The starting design was an antibody Fv modelled against a MIP18 family-like domain-containing protein, with both VH and VL resting mainly on the target's loops. All structures were computed, so every effect on binding described here is a prediction rather than a measurement.

Target: MISKKDVLGELSLVIDPELNINIVDLGLIYDILIDQKKKSVEIVMTLTSPGCPLAIVFDEWVPNAAKKAAGVGEARVNLVWEPVWNPDKISENGKEELGILQ

Starting design: VH: QVQLVQSGAEVKKPGSSVKVSCKASGYGATLLNAHWVRQAPGQGLEWIGYIIIGIDYIEYNQKFKDKATITADESTNTAYMELSSLRSEDTAVYYCARSILLALYWGQGTLVTVSS VL: DIQMTQSPSTLSASVGDRVTITCSASSSIWYAHWYQQKPGKAPKLLIYTTSYLASGVPARFSGSGSGTEFTLTISSLQPDDFATYYCHQRYSSPFTFGQGTKVEVK

Computed backbone of the complex, before any changes:
């Protein structure tokens, strides 16, 4: 059985090099849609700007990270722009890391 | 805290080139991105371009595409900007900056003076 | 390219005044960022993503806005606040700055 928690764990290892924080703590992951029969996941996520070059990069990095979770055979990114990201989406752990960096 | 330290002021003749360095320093510092911004004397800020070091992505303001060349050395946590074919109107303070959460954190600036 | 136009270009004010600087984007953006610069020094971050104060920035600074109109407000101007202020956008490359607003002693 594919676990949303396991997928999030693997995604938390993906660092946004433009923003200097992992994509889960940054609040870029809006949803993980699991198909247990096909053993596939769809990562519903956003970026902090629409012209970000990382859209192409995350199309590779995010599925590769998600496939490291147990039971995941296929993964893909679904990039969305609603709701618009804002700093309130940053996790409590991410806020602590940013406090240290600042 | 990570700090950006730029190379020292340069005095150059028209037609020459200059390479400005920007090194991230601090315990455990890793430079993941660098922006370059210029400020001509008495003028405002102009964005030149940036590099995202981990993916070798470089983007220029079209105005500076034939003037500036941005590079980085990941092993030394250092970004570089080279200005070619210098003219007197290239005289400015050149800043590097790194982005955290869409915000820029700036180096001290490097004055480049172009005069005959 | 998205142009950022600040108003006013120069503002004369006294300590204790409420100061408001506006920034108009030529097309809609998600956020504006604000920097303070004093002579001979690098710009310093004041506000990111429109309304969030950077670490160590006094509460008298605030930001607001959306779409094409953004404001920086200093509720009660202090001697340390005489400087030039720039708005900035990271929505679309090239990542442009406003032309600056110099806040000077009246």
């Amino acid at each position: 059985m594919i676990s949303k928690k396991d997928v999030l764990g693997e995604l938390s290892l993906v660092i946004d090099p433009e923003l200097n924080i992992n994509i889960v703590d940054l609040g870029l992951i809006y949803d993980i849609l699991i198909d247990q029969k096909k053993k596939s996941v769809e990562i519903v996520m956003t970026l902090t700007s629409p012209g970000c070059p990382l859209a192409i990069v995350f199309d590779e990095w995010v599925p590769n990270a998600a496939k490291k979770a147990a039971g995941v055979g296929e993964a893909r990114v679904n990039l969305v722009w609603e709701p618009v990201w804002n700093p309130d989406k940053i996790s409590e752990n991410g806020k602590e890391e940013l406090g240290i960096l600042q | 805290q990570v700090q950006l330290v730029q190379s020292g002021a340069e005095v150059k003749k028209p037609g020459s080139s200059v390479k400005v360095s920007c090194k991230a320093s601090g315990y455990g510092a890793t430079l993941l991105n660098a922006h370059w911004v210029r400020q001509a004397p008495g003028q405002g800020l102009e964005w030149i371009g940036y590099i995202i070091i981990g993916i070798d992505y470089i983007e220029y303001n079209q105005k500076f595409k034939d003037k500036a060349t941005i590079t980085a050395d990941e092993s030394t946590n250092t970004a570089y900007m080279e200005l070619s074919s210098l003219r007197s109107e290239d005289t400015a303070v050149y800043y590097c900056a790194r982005s955290i959460l869409l915000a820029l954190y700036w180096g001290q600036g490097t004055l480049v003076t172009v005069s005959s | 390219d998205i142009q950022m136009t600040q108003s006013p270009s120069t503002l004369s004010a006294s300590v204790g005044d409420r100061v408001t600087i506006t920034c108009s984007a030529s097309s809609s953006i998600w956020y504006a960022h604000w920097y303070q610069q004093k002579p001979g020094k690098a710009p310093k971050l004041l506000i990111y993503t429109t309304s969030y104060l950077a670490s160590g920035v006094p509460a008298r600074f605030s930001g607001s806005g959306s779409g094409t109109e953004f404001t920086l407000t200093i509720s009660s101007l202090q001697p340390d606040d005489f400087a030039t202020y720039y708005c900035h956008q990271r929505y679309s490359s090239p990542f442009t700055f406003g032309q600056g607003t110099k806040v000077e002693v009246k």

Residues are numbered sequentially along each chain. VH Leu32, Asn33, Tyr50 and Ile52 lined the target's Pro17–Asn20 loop, where VL Arg90 formed a salt bridge with Glu18. VH Leu101 lay against target Trp85, Ile90 and Leu98. VL Trp30 covered target Thr48–Pro50, Trp81 and Val84, while VL Tyr31 and Tyr52 followed the target from Trp85 to Asp88. This design was the first reference.

Proline in place of VH Leu32, with arginine in place of VH Leu101, was predicted to be damaging. Pro32 kept target Asn20 but lost Pro17. Arg101 hydrogen-bonded to the backbone of target Leu98 but left Trp85 and Ile90, a nonpolar patch probably ill-suited to a charge.

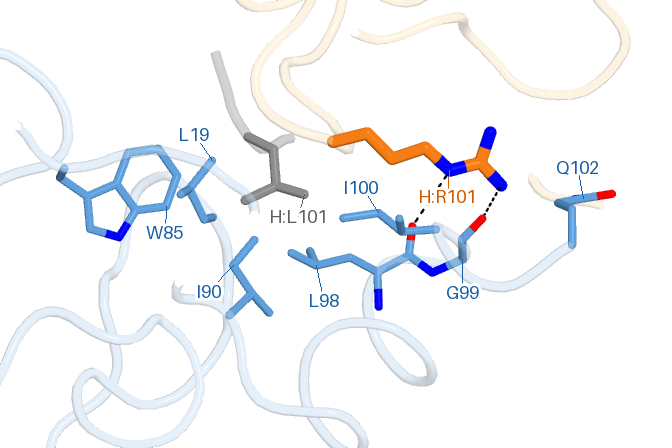
Arginine (orange) in place of VH Leu101 (gray), with target residues including Trp85, Ile90 and Leu98 in blue. Only one of the repeated predictions is pictured each time, with dashes for its possible hydrogen bonds; the description keeps to bonds found in a majority of the models.

A design with methionine in place of VH Leu101 and tyrosine in place of VL Trp30 was predicted to bind more weakly. Met101 preserved leucine's contacts, reached target Leu26 and made a backbone hydrogen bond with Leu19. Tyr30 lost target Thr48, Ser49 and Trp81, making the smaller ring the likelier cause.

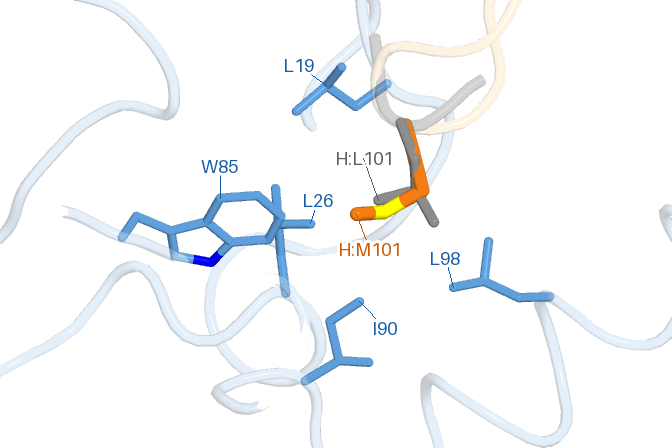
Methionine in place of VH Leu101, with target Leu19, Leu26, Trp85, Ile90 and Leu98.

Lysine in place of VH Tyr57 and histidine in place of VL Tyr52 gave a large predicted loss. The model could not place this design reliably, so its contacts were unknown. The tyrosines had rested on target Pro53 and Pro87, respectively, and Tyr52 had hydrogen-bonded to Asp88. Aromatic rings pair well with proline, so either may have mattered.

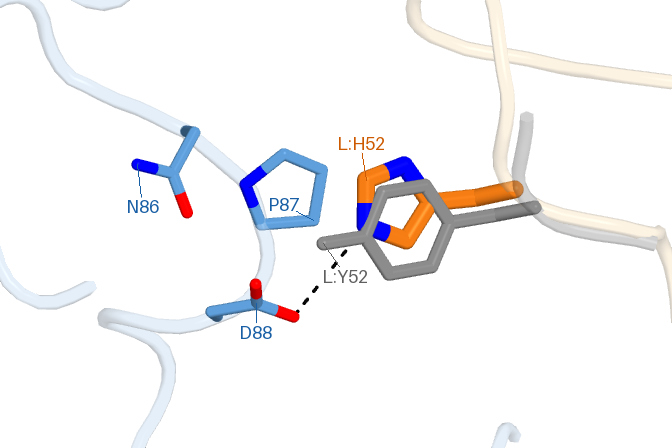
Histidine in place of VL Tyr52, with target Asn86, Pro87 and Asp88.

With phenylalanine in place of VH Tyr50 and glutamate in place of VH Ile55, the Fv was less likely to bind, by the model. The ring at position 50 moved from target Glu18 to Pro53. Glu55 hydrogen-bonded to target Trp61 but lost Val57, and a carboxylate may have been costly beside these hydrophobic helix residues.

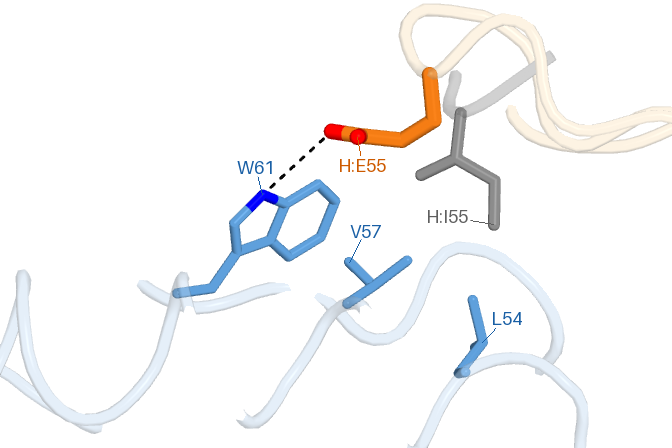
Glutamate in place of VH Ile55, with target Leu54, Val57 and Trp61.

Phenylalanine in place of VH Asn33, with serine in place of VH Leu102, brought a predicted loss. Phe33 touched target Glu18 but could not reproduce asparagine's hydrogen bonds to the Pro17 and Glu18 backbone. Ser102 only grazed target Thr48 and Ser49, whereas leucine had contacted Leu19 and Thr48. The Fv also shifted on the target.

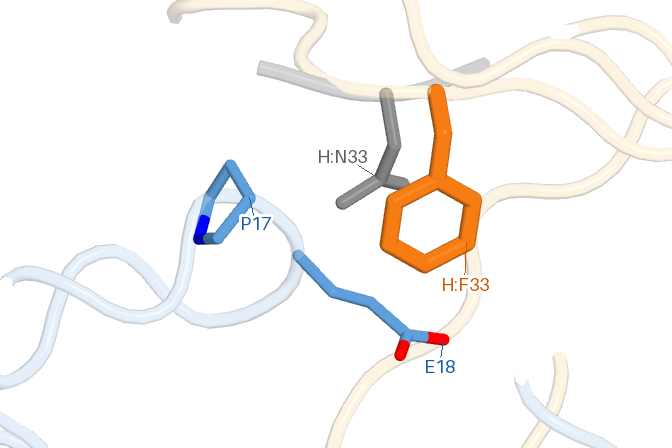
Phenylalanine in place of VH Asn33, with target Pro17 and Glu18.

Arginine in place of VH Gly28 and glycine in place of VL Ala54 were together predicted to be advantageous, and this design became the reference. Neither position contacted the target consistently, before or after. VL Tyr31 gained target Val84 while VH lost some contacts with Pro17 and Val57, which did not explain the improvement.

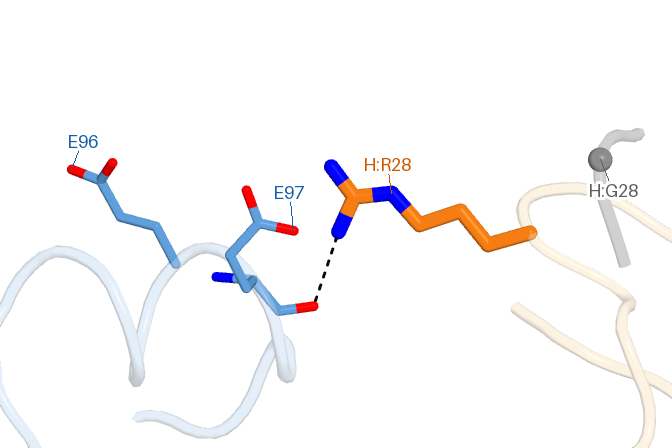
Arginine in place of VH Gly28, with target Glu96 and Glu97 and the earlier binder superimposed on the new pose.

Against this reference, leucine in place of VH Ile52 and methionine in place of VH Ile55 were predicted to weaken binding. Met55 added target Leu54 and Val57 to its contacts with Pro17 and Trp61. Leu52, however, left Pro17 and Glu18 and merely brushed Pro53 and Leu54, suggesting that shape mattered there as well as hydrophobicity.

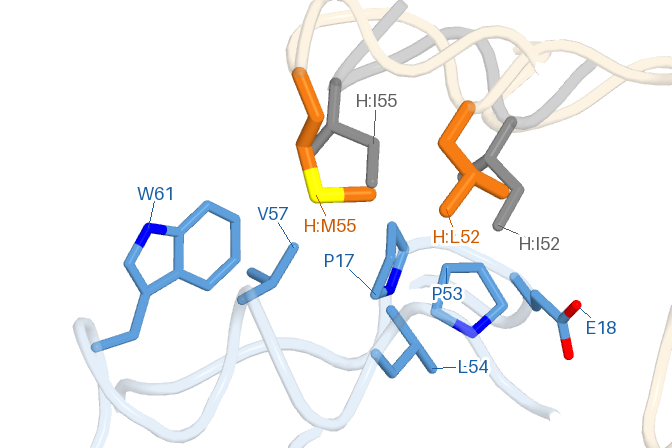
Leucine in place of VH Ile52 and methionine in place of VH Ile55, with target Pro17, Glu18, Pro53, Leu54, Val57 and Trp61.

Lysine in place of VH Leu101, combined with arginine in place of VL Tyr52, was predicted to be damaging. Lys101 gained target Ile21 and a backbone hydrogen bond with Leu19, but lost Trp85, Leu98 and Ile100. Arg52 left target Pro87 and Asp88, forming no steady salt bridge despite its complementary charge. The Fv moved, and VL Trp30 came away from target Thr48–Pro50.

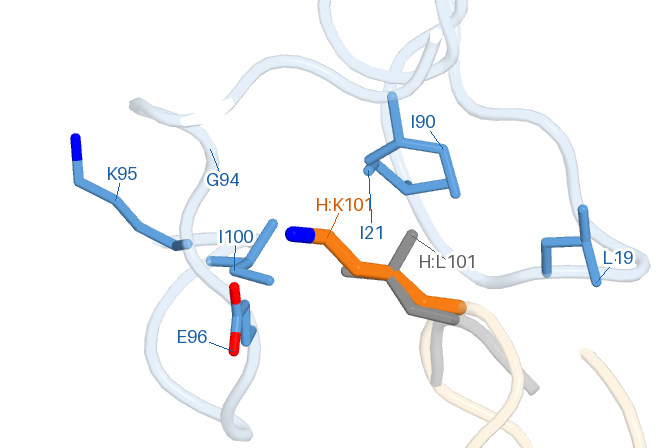
Lysine in place of VH Leu101, with target Leu19, Ile21, Ile90 and Ile100 and the earlier binder superimposed on the new pose.

Aspartate in place of VH Leu102 and methionine in place of VL Tyr48 yielded a predicted gain, and both were carried forward. Like leucine in the reference, Asp102 only skimmed target Thr48 and Ser49, while Met48, in the framework, gave up target Pro87. The benefit may have been indirect, since VH Ser99 gained a hydrogen bond to target Glu18 and VL Phe95 reached Gly51.

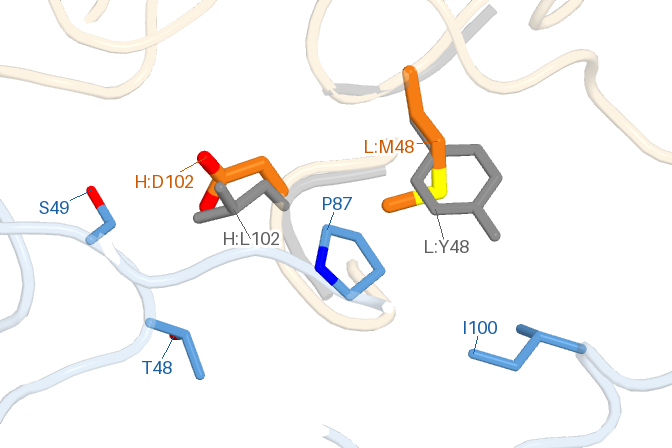
Aspartate in place of VH Leu102 and methionine in place of VL Tyr48, with target Thr48, Ser49, Pro87 and Ile100.

The design carrying isoleucine in place of VH Leu32 and valine in place of VH Ile52 was predicted to bind more weakly. Ile32 retained target Glu18 and Asn20 but lost Leu19, and the shorter Val52 traded Pro53 for Pro17. Both mutations preserved hydrophobicity, again suggesting sensitivity to shape along this loop.

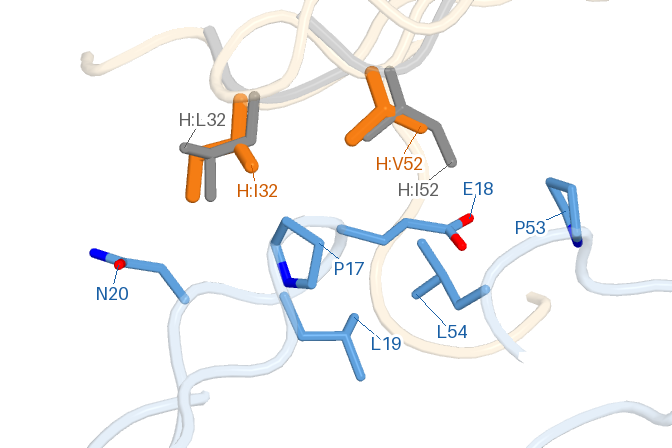
Isoleucine in place of VH Leu32 and valine in place of VH Ile52, with target Pro17–Asn20, Pro53 and Leu54.

With lysine in place of VH Thr30 and tyrosine in place of VL Met48, the Fv was predicted to bind more tightly and became the reference. Position 30 had no stable target contact either way, and the restored Tyr48 only grazed target Pro87. VH Ile100 moved from target Leu98 to Leu101 and Gln102, and VH Arg98 hydrogen-bonded to the backbone of target Leu101. This hold on the target's C-terminus may have outweighed the loss of VH Ser99's hydrogen bond to Glu18.

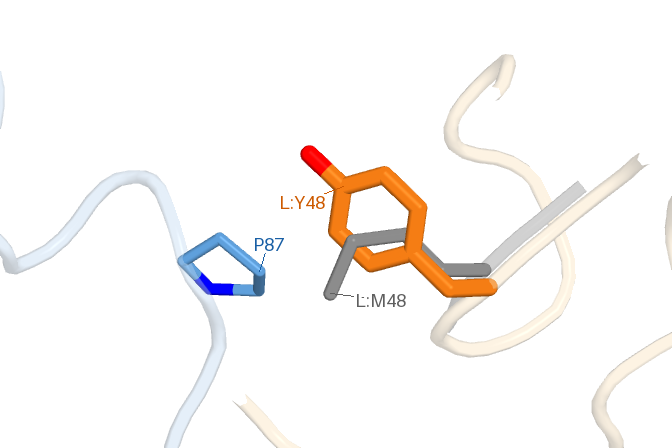
Tyrosine in place of VL Met48, with target Pro87.

Lysine in place of VH Ile52, with phenylalanine in place of VL Arg90, was predicted to be severely damaging. Lys52 formed a salt bridge with target Glu18 but lost Pro17, and VH Asn33 switched its hydrogen bond away from the Glu18 backbone. Phe90 brushed only target Ser49, whereas arginine had also lain near Glu18 and Gly51. The new ion pair apparently could not compensate for the disturbance around Glu18.

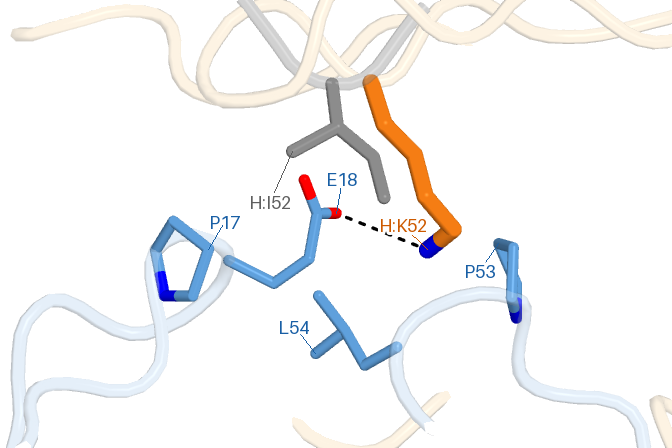
Lysine in place of VH Ile52, with target Pro17, Glu18, Pro53 and Leu54.

Proline in place of VH Leu32 and tyrosine in place of VL Trp30, now combined, produced a predicted loss. Pro32 lost target Glu18 and Leu19, and Tyr30 lost Ser49 and Trp81. As before, each smaller side chain covered less of the target. VH Arg98 and Ile100 also released the target's C-terminus.

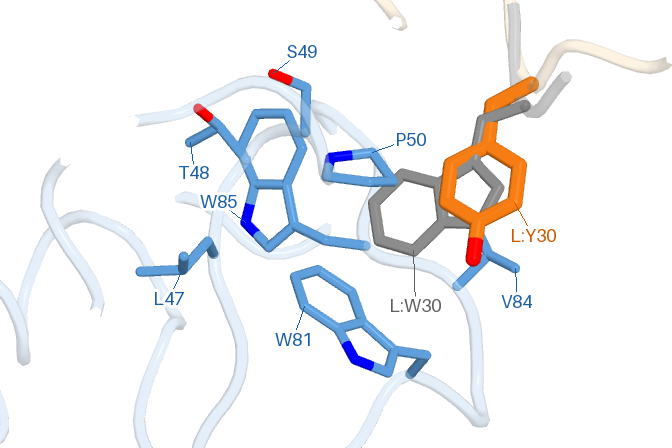
Tyrosine in place of VL Trp30, with target Thr48–Pro50, Trp81 and Val84.

Arginine in place of VH Ser99 and phenylalanine in place of VH Ile100 made binding less likely, by the model. Arg99 went beyond serine's light contacts, forming a salt bridge with target Glu18 and a hydrogen bond to Thr48. However, Phe100 exchanged target Leu101 and Gln102 for Leu98, and VH Arg98 and VL Tyr91 lost their hydrogen bonds to the target backbone. The added bulk may have displaced these neighbors.

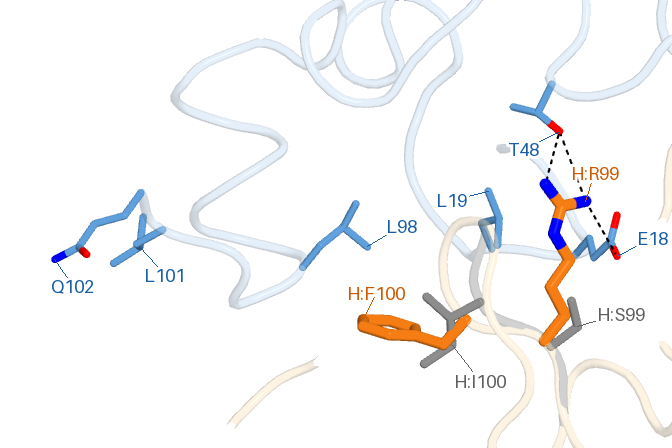
Arginine in place of VH Ser99 and phenylalanine in place of VH Ile100, with target Glu18, Thr48, Leu98, Leu101 and Gln102.

Leucine in place of VL Tyr31, with glutamine in place of VL Ser92, was predicted to be damaging. Leu31 lost target Val84 and, lacking a hydroxyl, the hydrogen bond to the Trp85 backbone. Gln92 gave up a marginal contact with target Gly51. VH Asp102 also came close to target Glu18, a potentially repulsive pairing.

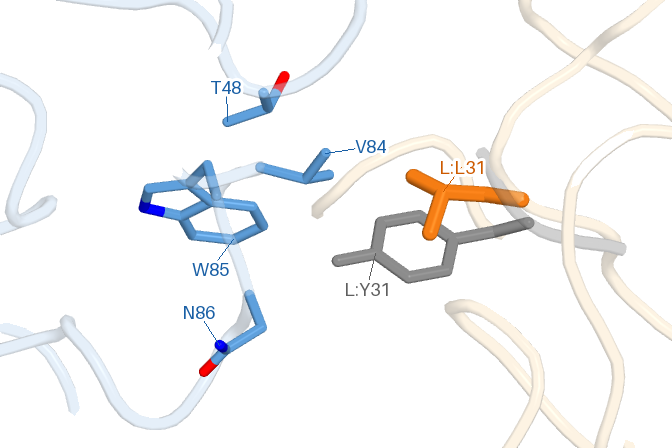
Leucine in place of VL Tyr31, with target Thr48, Val84, Trp85 and Asn86.

The best design overall carried arginine in place of VH Gly28, lysine in place of VH Thr30, aspartate in place of VH Leu102 and glycine in place of VL Ala54. Its interface was modelled with confidence, and it was predicted to bind far more tightly than the starting design.

Final design: VH: QVQLVQSGAEVKKPGSSVKVSCKASGYRAKLLNAHWVRQAPGQGLEWIGYIIIGIDYIEYNQKFKDKATITADESTNTAYMELSSLRSEDTAVYYCARSILDALYWGQGTLVTVSS VL: DIQMTQSPSTLSASVGDRVTITCSASSSIWYAHWYQQKPGKAPKLLIYTTSYLGSGVPARFSGSGSGTEFTLTISSLQPDDFATYYCHQRYSSPFTFGQGTKVEVK

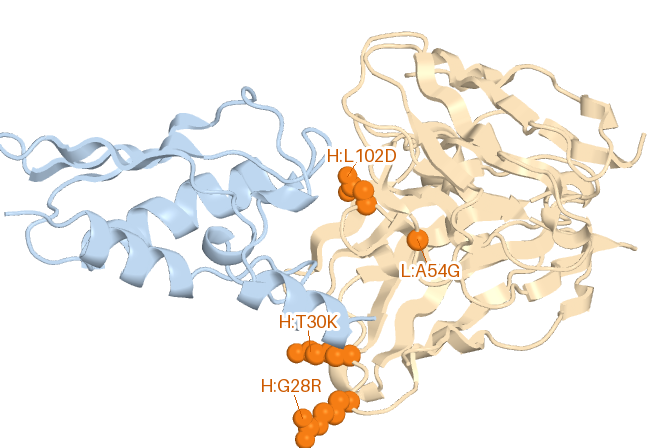
The final complex, with the target in pale blue, the Fv in pale orange and side chains that differ from the start as orange spheres.

The predictions favored keeping the main contacts and varying their periphery, although paired mutations left individual contributions uncertain. Along target Pro17–Asn20, they favored leucine at VH 32, isoleucine at VH 52 and asparagine at VH 33 to bond with the backbone. They favored nonpolar side chains at VH 55, against target Trp61, and VH 101, against Trp85, Ile90 and Leu98, with VH Arg98 and Ile100 holding the target's C-terminus. Aromatic residues carried much of the rest: the broad ring of VL Trp30 over target Ser49, Pro50, Trp81 and Val84, and tyrosines at VH 57, VL 31 and VL 52 against Pro53, Trp85 and Pro87–Asp88, respectively. The predictions argued against charges on the hydrophobic patches, smaller replacements for these rings, and salt bridges to target Glu18 gained at the expense of existing packing and backbone hydrogen bonds.